Side-chain swaps in a minibinder against an SDR family oxidoreductase

The target was an SDR family NAD(P)-dependent oxidoreductase from Actinomycetes.

Target sequence: MLVNNAGTAVTGAFAAVPLPRTLAMMHLNCEALVTLAHLFLSQPEPGDALLNVSSTLAFAPVPNLSVYSATKAFVTSFSESLWYEHKDRGVYVMGLCPGMTATESQPHTGEDVPAGLVQTPEQVVAAALTALRHRKRPTVISPRKNALFATAARNLPRRVVLSTLANDRKPSHEAHPH

Starting binder: SREEFLAMLVLFIQENQAELLELIEAYEDAYYNDDGNEEEVEKAYEDVRPKARKMTREFKIIIEEYERREDQ

The predicted pose of the binder on its target:
């Protein structure tokens, strides 16, 4: 299995975030991911698996994460298409959609997140290994309860989704070091 | 134990992702900044594949060894 996880998250109102940071995030989350996927899948070997790391935020527009959520929607859609193209060729492609995960790469969150909503990197990897054993699903949401969010985002009026997510994403920091 | 295995696997994935990203950045530098030196761009692109293949094989070996130990 090759893990394709070359991404970053930029938080804040779109017009207030320096444009180079936003473009760098798009580059890492989309272009670098596509480049690695193309290289790996252009000469596939039997039993190959490709894991594209997306996010639970792929399923809804998110105020103050506008470009980030859009890049993860890109990754999810891309992974589902590749899953279908390869499913009868012995190659498994999936989009992994983790929720909140405790990592050292997020030292500036400053958000009070209930412990029950934050998973470990080990829990994310365990979900990926379970999916790899079965080789059936194009999209894997971790933890599984976050599938309720994806379902709600698809079925609620867009305006309700946006207003709910805007209230949950209030800035806790005014300056992010670069 | 399963917890130790998963922690080792997280570290393996993180280290390999950093290496792959460096190689992709070298490809992108060749592609976007060197104005179409085709030989250099092709070399940078093809340097990524053997690394990605090695990582895939190592990942498979790690998983298979763990599964054999759990079946004993």

All structures were predicted, and every verdict on binding was computed from their interfaces rather than measured.

1. R49->Y + R57->Y in the binder made predicted binding much weaker than for the starting design, the first incumbent. On binder helix 2, R49 had lain against target L39 and Q43 and hydrogen-bonded to S42, while R57 had no steady partner. The mutant could not be placed reliably, and neither swap could be blamed alone.

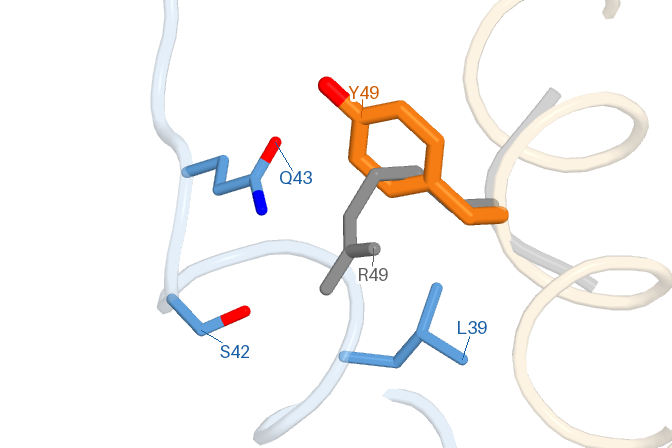
R49->Y overlaid on the earlier pose near target L39, S42 and Q43, with the old side chain gray, the new one orange and target residues blue. Dashes in these pictures mark polar contacts in a single prediction; some don't hold up in repeat predictions, and the text doesn't count them.

2. R53->K + T56->I came out far behind in the prediction, with no dependable binding position. On helix 2, R53 had formed salt bridges with target E45 and D48 and hydrogen bonds to the F40 and Q43 backbone, and T56 had touched target M1. Lysine keeps the charge but cannot reproduce arginine's spread of hydrogen bonds, though the bulkier isoleucine may also have hurt.

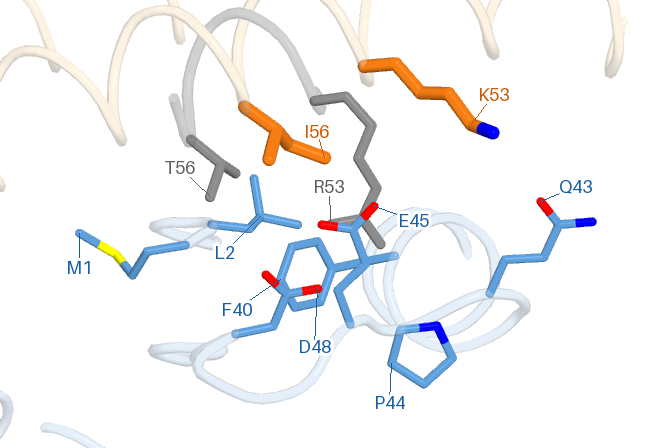
R53->K + T56->I beside target M1, F40, E45 and D48.

3. E28->D + E67->K had a large negative predicted effect. E28, on helix 1, had hydrogen-bonded to target H27 while sitting near the like-charged target E31; E67, on helix 2, had no stable contact. Aspartate shortens the reach while retaining the negative charge, but the mutant's placement was too uncertain to confirm that explanation.

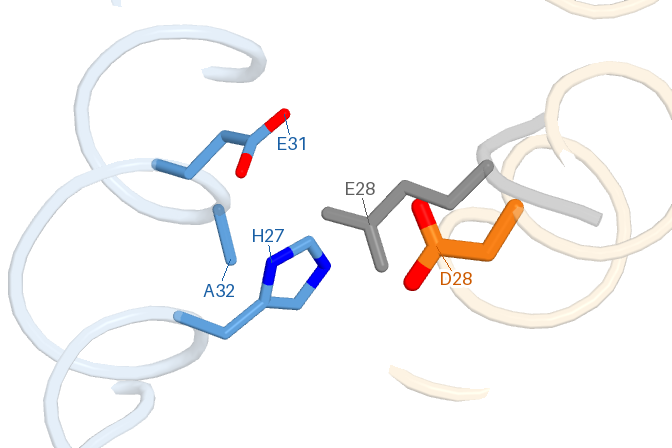
E28->D overlaid on the earlier pose near target H27, E31 and A32.

4. With E28->D + R49->K, the modelled interface deteriorated sharply. Both swaps conserved charge, yet no trustworthy pose emerged. Charge alone apparently did not substitute for side-chain geometry near target H27, near target S42, or at both sites.

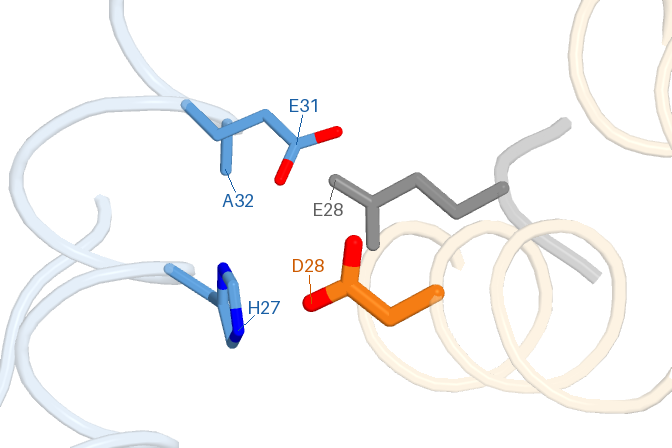
E28->D with target H27, E31 and A32.

5. I13->H was predicted to impair binding severely. I13, on helix 1, had nestled against target V3 and V125, and this swap alone left the binder without a reliable position. A polar ring probably suited those nonpolar valines poorly.

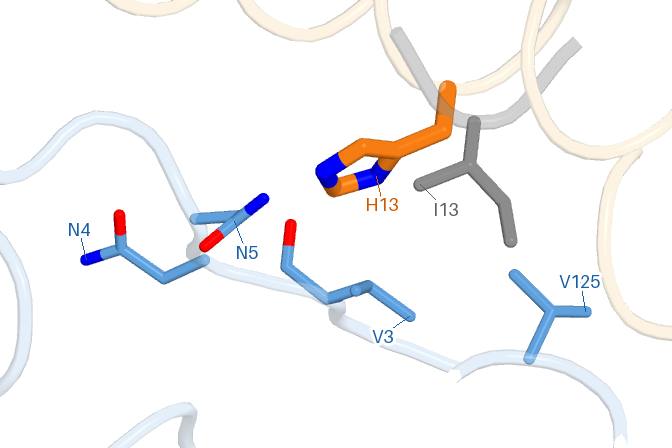
I13->H among target V3, N4, N5 and V125.

6. For Q17->T + R53->K, predicted binding was far weaker and the pose unresolved. Q17, on helix 1, had hydrogen-bonded to the backbone of target V3 and N5, which threonine may be too short to reach. R53->K had now appeared in two heavy losses, though never alone.

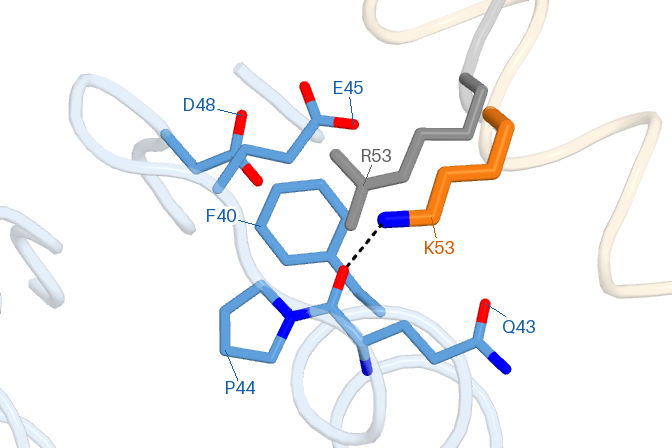
R53->K near target F40, Q43, E45 and D48.

7. L21->N + E67->F came out ahead in the prediction and became the incumbent. Position 21, on helix 1, only grazed the target before and after, whereas F67 made new contacts with target L129 and R133. Nearby, binder Y66 met target L129, and binder E70 and D71 formed salt bridges with R133. Binder R49 lost its bond to target S42, and binder F59 its contact with L129. The extended interface along helix 2 seemed the likelier source of the gain, although the swaps were not separated.

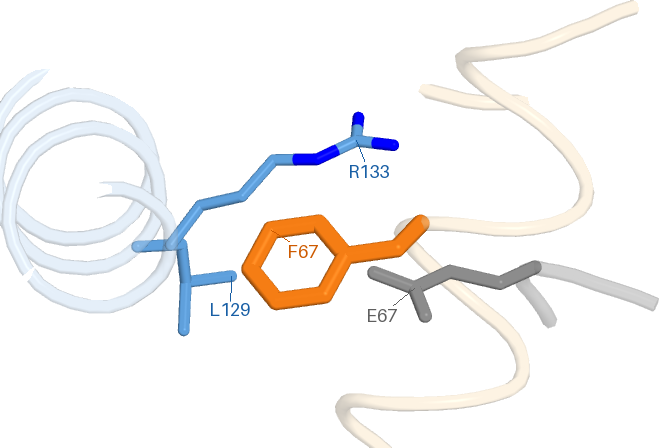
E67->F beside target L129 and R133.

8. I13->V + T56->I fell far behind the new incumbent in the prediction, with no credible placement. Valine may have underfilled the space by target V3 and V125, or isoleucine may have crowded target M1.

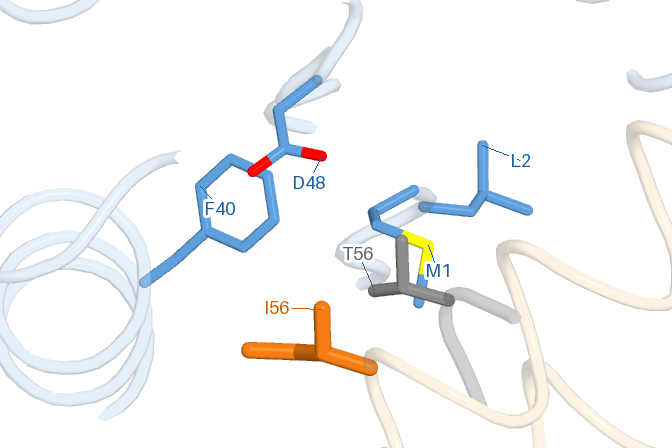
T56->I near target M1, L2, F40 and D48.

9. The predicted effect of Y66->W + F67->L was strongly negative. Both original rings had rested on target L129, with F67 also reaching R133. The mutant gave no dependable pose, leaving open whether enlarging one ring or removing the other did the damage.

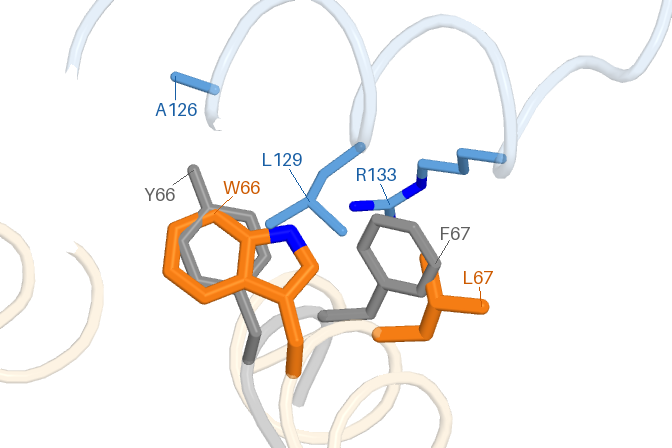
Y66->W + F67->L with target A126, L129 and R133.

10. A7->K + R53->H weakened predicted binding. K7, on helix 1, made fuller contact with target E122 than alanine had. H53 still touched target F40 and hydrogen-bonded to the Q43 backbone, but the salt bridges to E45 and D48 vanished. Histidine is shorter than arginine and mostly neutral, and the lost charge pairing plausibly outweighed the contacts gained elsewhere.

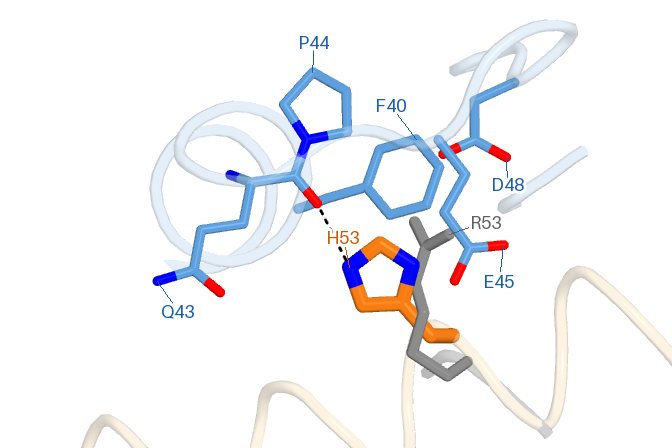
R53->H beside target F40, Q43, E45 and D48.

11. Under E3->R + L6->M, both on helix 1, the modelled interface deteriorated. Position 3 had no steady partner in either form, and M6 met target E122, V125 and A126 just as leucine had. The distant salt bridge from binder E70 to target R133 disappeared, but the local contacts did not explain the result.

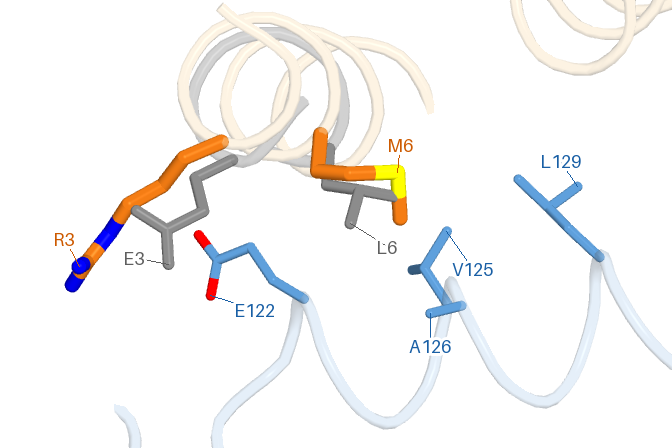
E3->R + L6->M with target E122, V125, A126 and L129.

12. F59->V left predicted binding about the same, so the incumbent stayed. On helix 2, valine kept the contact with target M1 and gave up the one with V3, suggesting that the ring contributed little there.

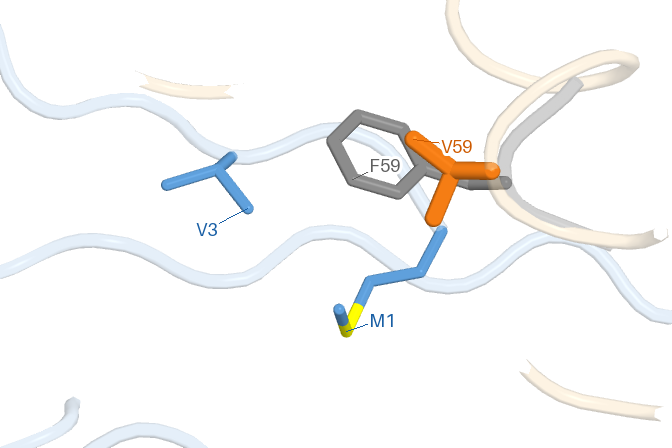
F59->V next to target M1 and V3.

13. E28->L was predicted to improve binding and was carried forward. Leucine gave up the hydrogen bond to target H27 and lay against target E31 and A32. Removing a negative charge beside E31 probably repaid that loss. This also fitted the poor showing of both mutants containing E28->D, which kept the charge.

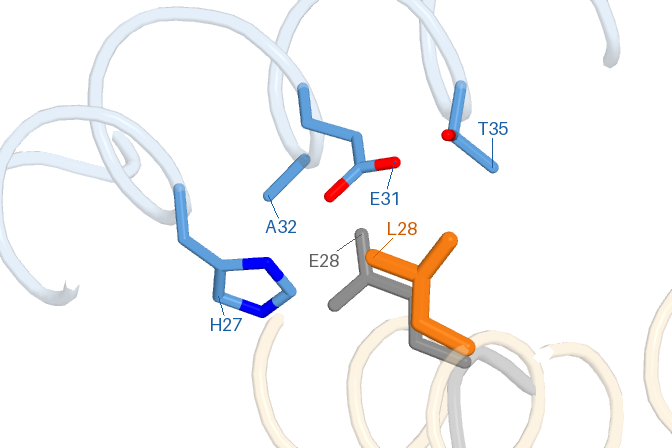
E28->L among target H27, E31, A32 and T35.

14. L9->Y had a negative predicted effect. In the incumbent, this helix 1 leucine touched target V125; tyrosine touched both V125 and L129. The contacts did not account for the setback, though a larger ring with a polar tip may have fitted this nonpolar patch less well.

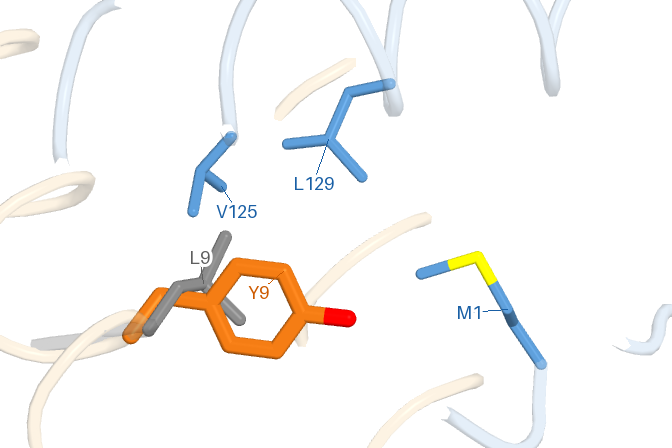
L9->Y near target M1, V125 and L129.

15. A52->V + T56->A strengthened predicted binding, and this mutant took over as incumbent. On helix 2, position 52 exchanged its contact with target L2 for the hydrophobic cluster of L36, L39 and F40. Where T56 had met only target M1, A56 also reached L2 and F40 and formed a backbone-to-backbone hydrogen bond with M1. Binder Y45 gained contact with target H38, including its backbone, while some contacts elsewhere lapsed. Growing one side chain and shrinking the next along the helix face may have seated it more snugly.

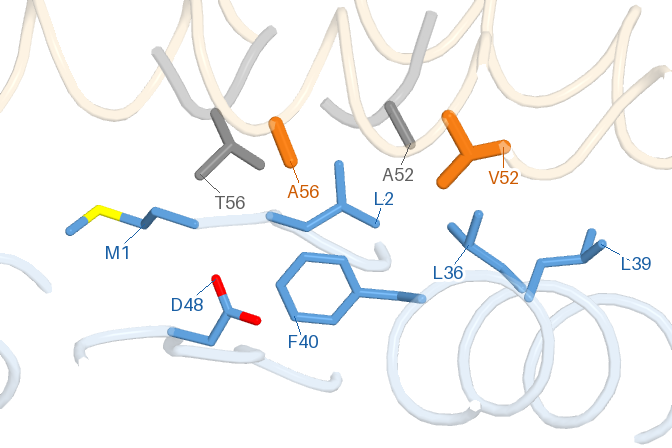
A52->V + T56->A with target M1, L2, L36, L39 and F40.

16. Y45->L made the modelled interface deteriorate greatly. This helix 2 tyrosine had rested against target H38 and L39, hydrogen-bonding to S42 and to both the side chain and backbone of H38. Leucine retained only the L39 contact. New hydrogen bonds from binder R49 did not compensate, suggesting that tyrosine's ring and hydroxyl served as an anchor.

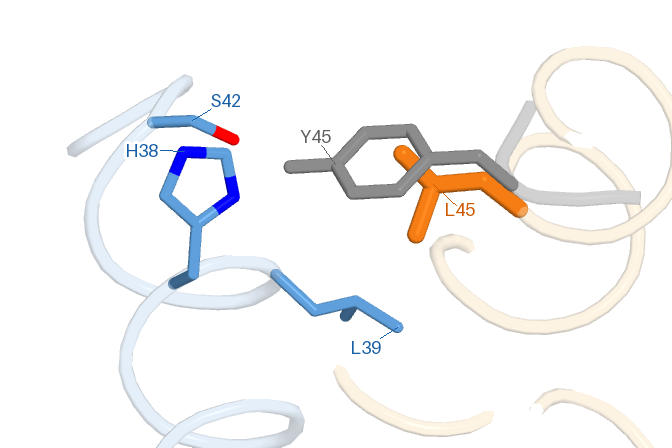
Y45->L beside target H38, L39 and S42.

17. I13->L + Y66->W came out about level in the prediction and was not kept. L13 preserved the contacts with target V3 and V125, and W66 the one with L129. Tolerance of tryptophan here pointed to F67->L as the likelier problem in mutant 9, although the surrounding sequence differed.

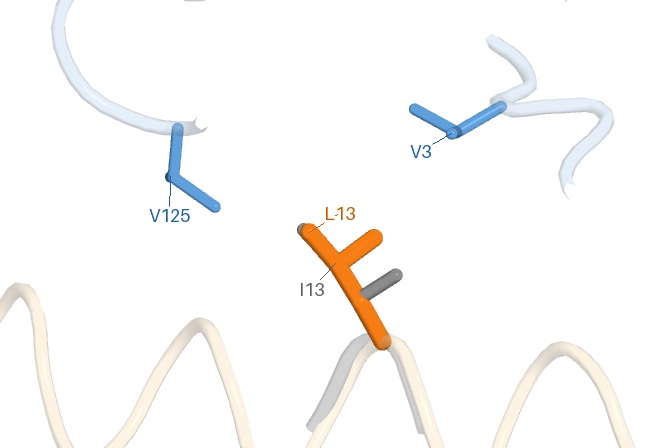
I13->L with target V3 and V125.

The best design was mutant 15, carrying L21->N + E28->L + A52->V + T56->A + E67->F, and its predicted binding was far stronger than the starting binder's.

Final binder: SREEFLAMLVLFIQENQAELNELIEAYLDAYYNDDGNEEEVEKAYEDVRPKVRKMAREFKIIIEEYFRREDQ

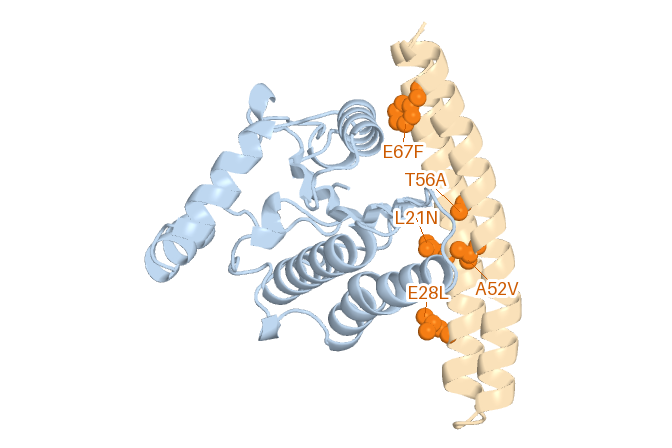
The final complex, with the target pale blue, the binder pale orange and side chains that differ from the start as orange spheres.

On binder helix 1, the predictions favored aliphatic side chains: leucine at 9 and isoleucine, or perhaps leucine, at 13 against the target patch of V3, V125 and L129, and leucine rather than an acid at 28 beside target E31. Binder L6, V10, L20 and I24 continued this nonpolar face and Q17 bonded to the target backbone, though none was tested alone.

On helix 2, they favored tyrosine at 45 for target H38 and S42, and arginine at 53 for target E45 and D48. Paired swaps supported valine at 52 with a small alanine at 56 near target F40, and phenylalanine at 67 against target L129 and R133. The clearest things to avoid were histidine at binder position 13, leucine at 45 and, less severely, tyrosine at 9. Every mutant that replaced binder R49 or R53, or put aspartate at 28 or isoleucine at 56, also fell behind in the prediction, though always with a second swap present.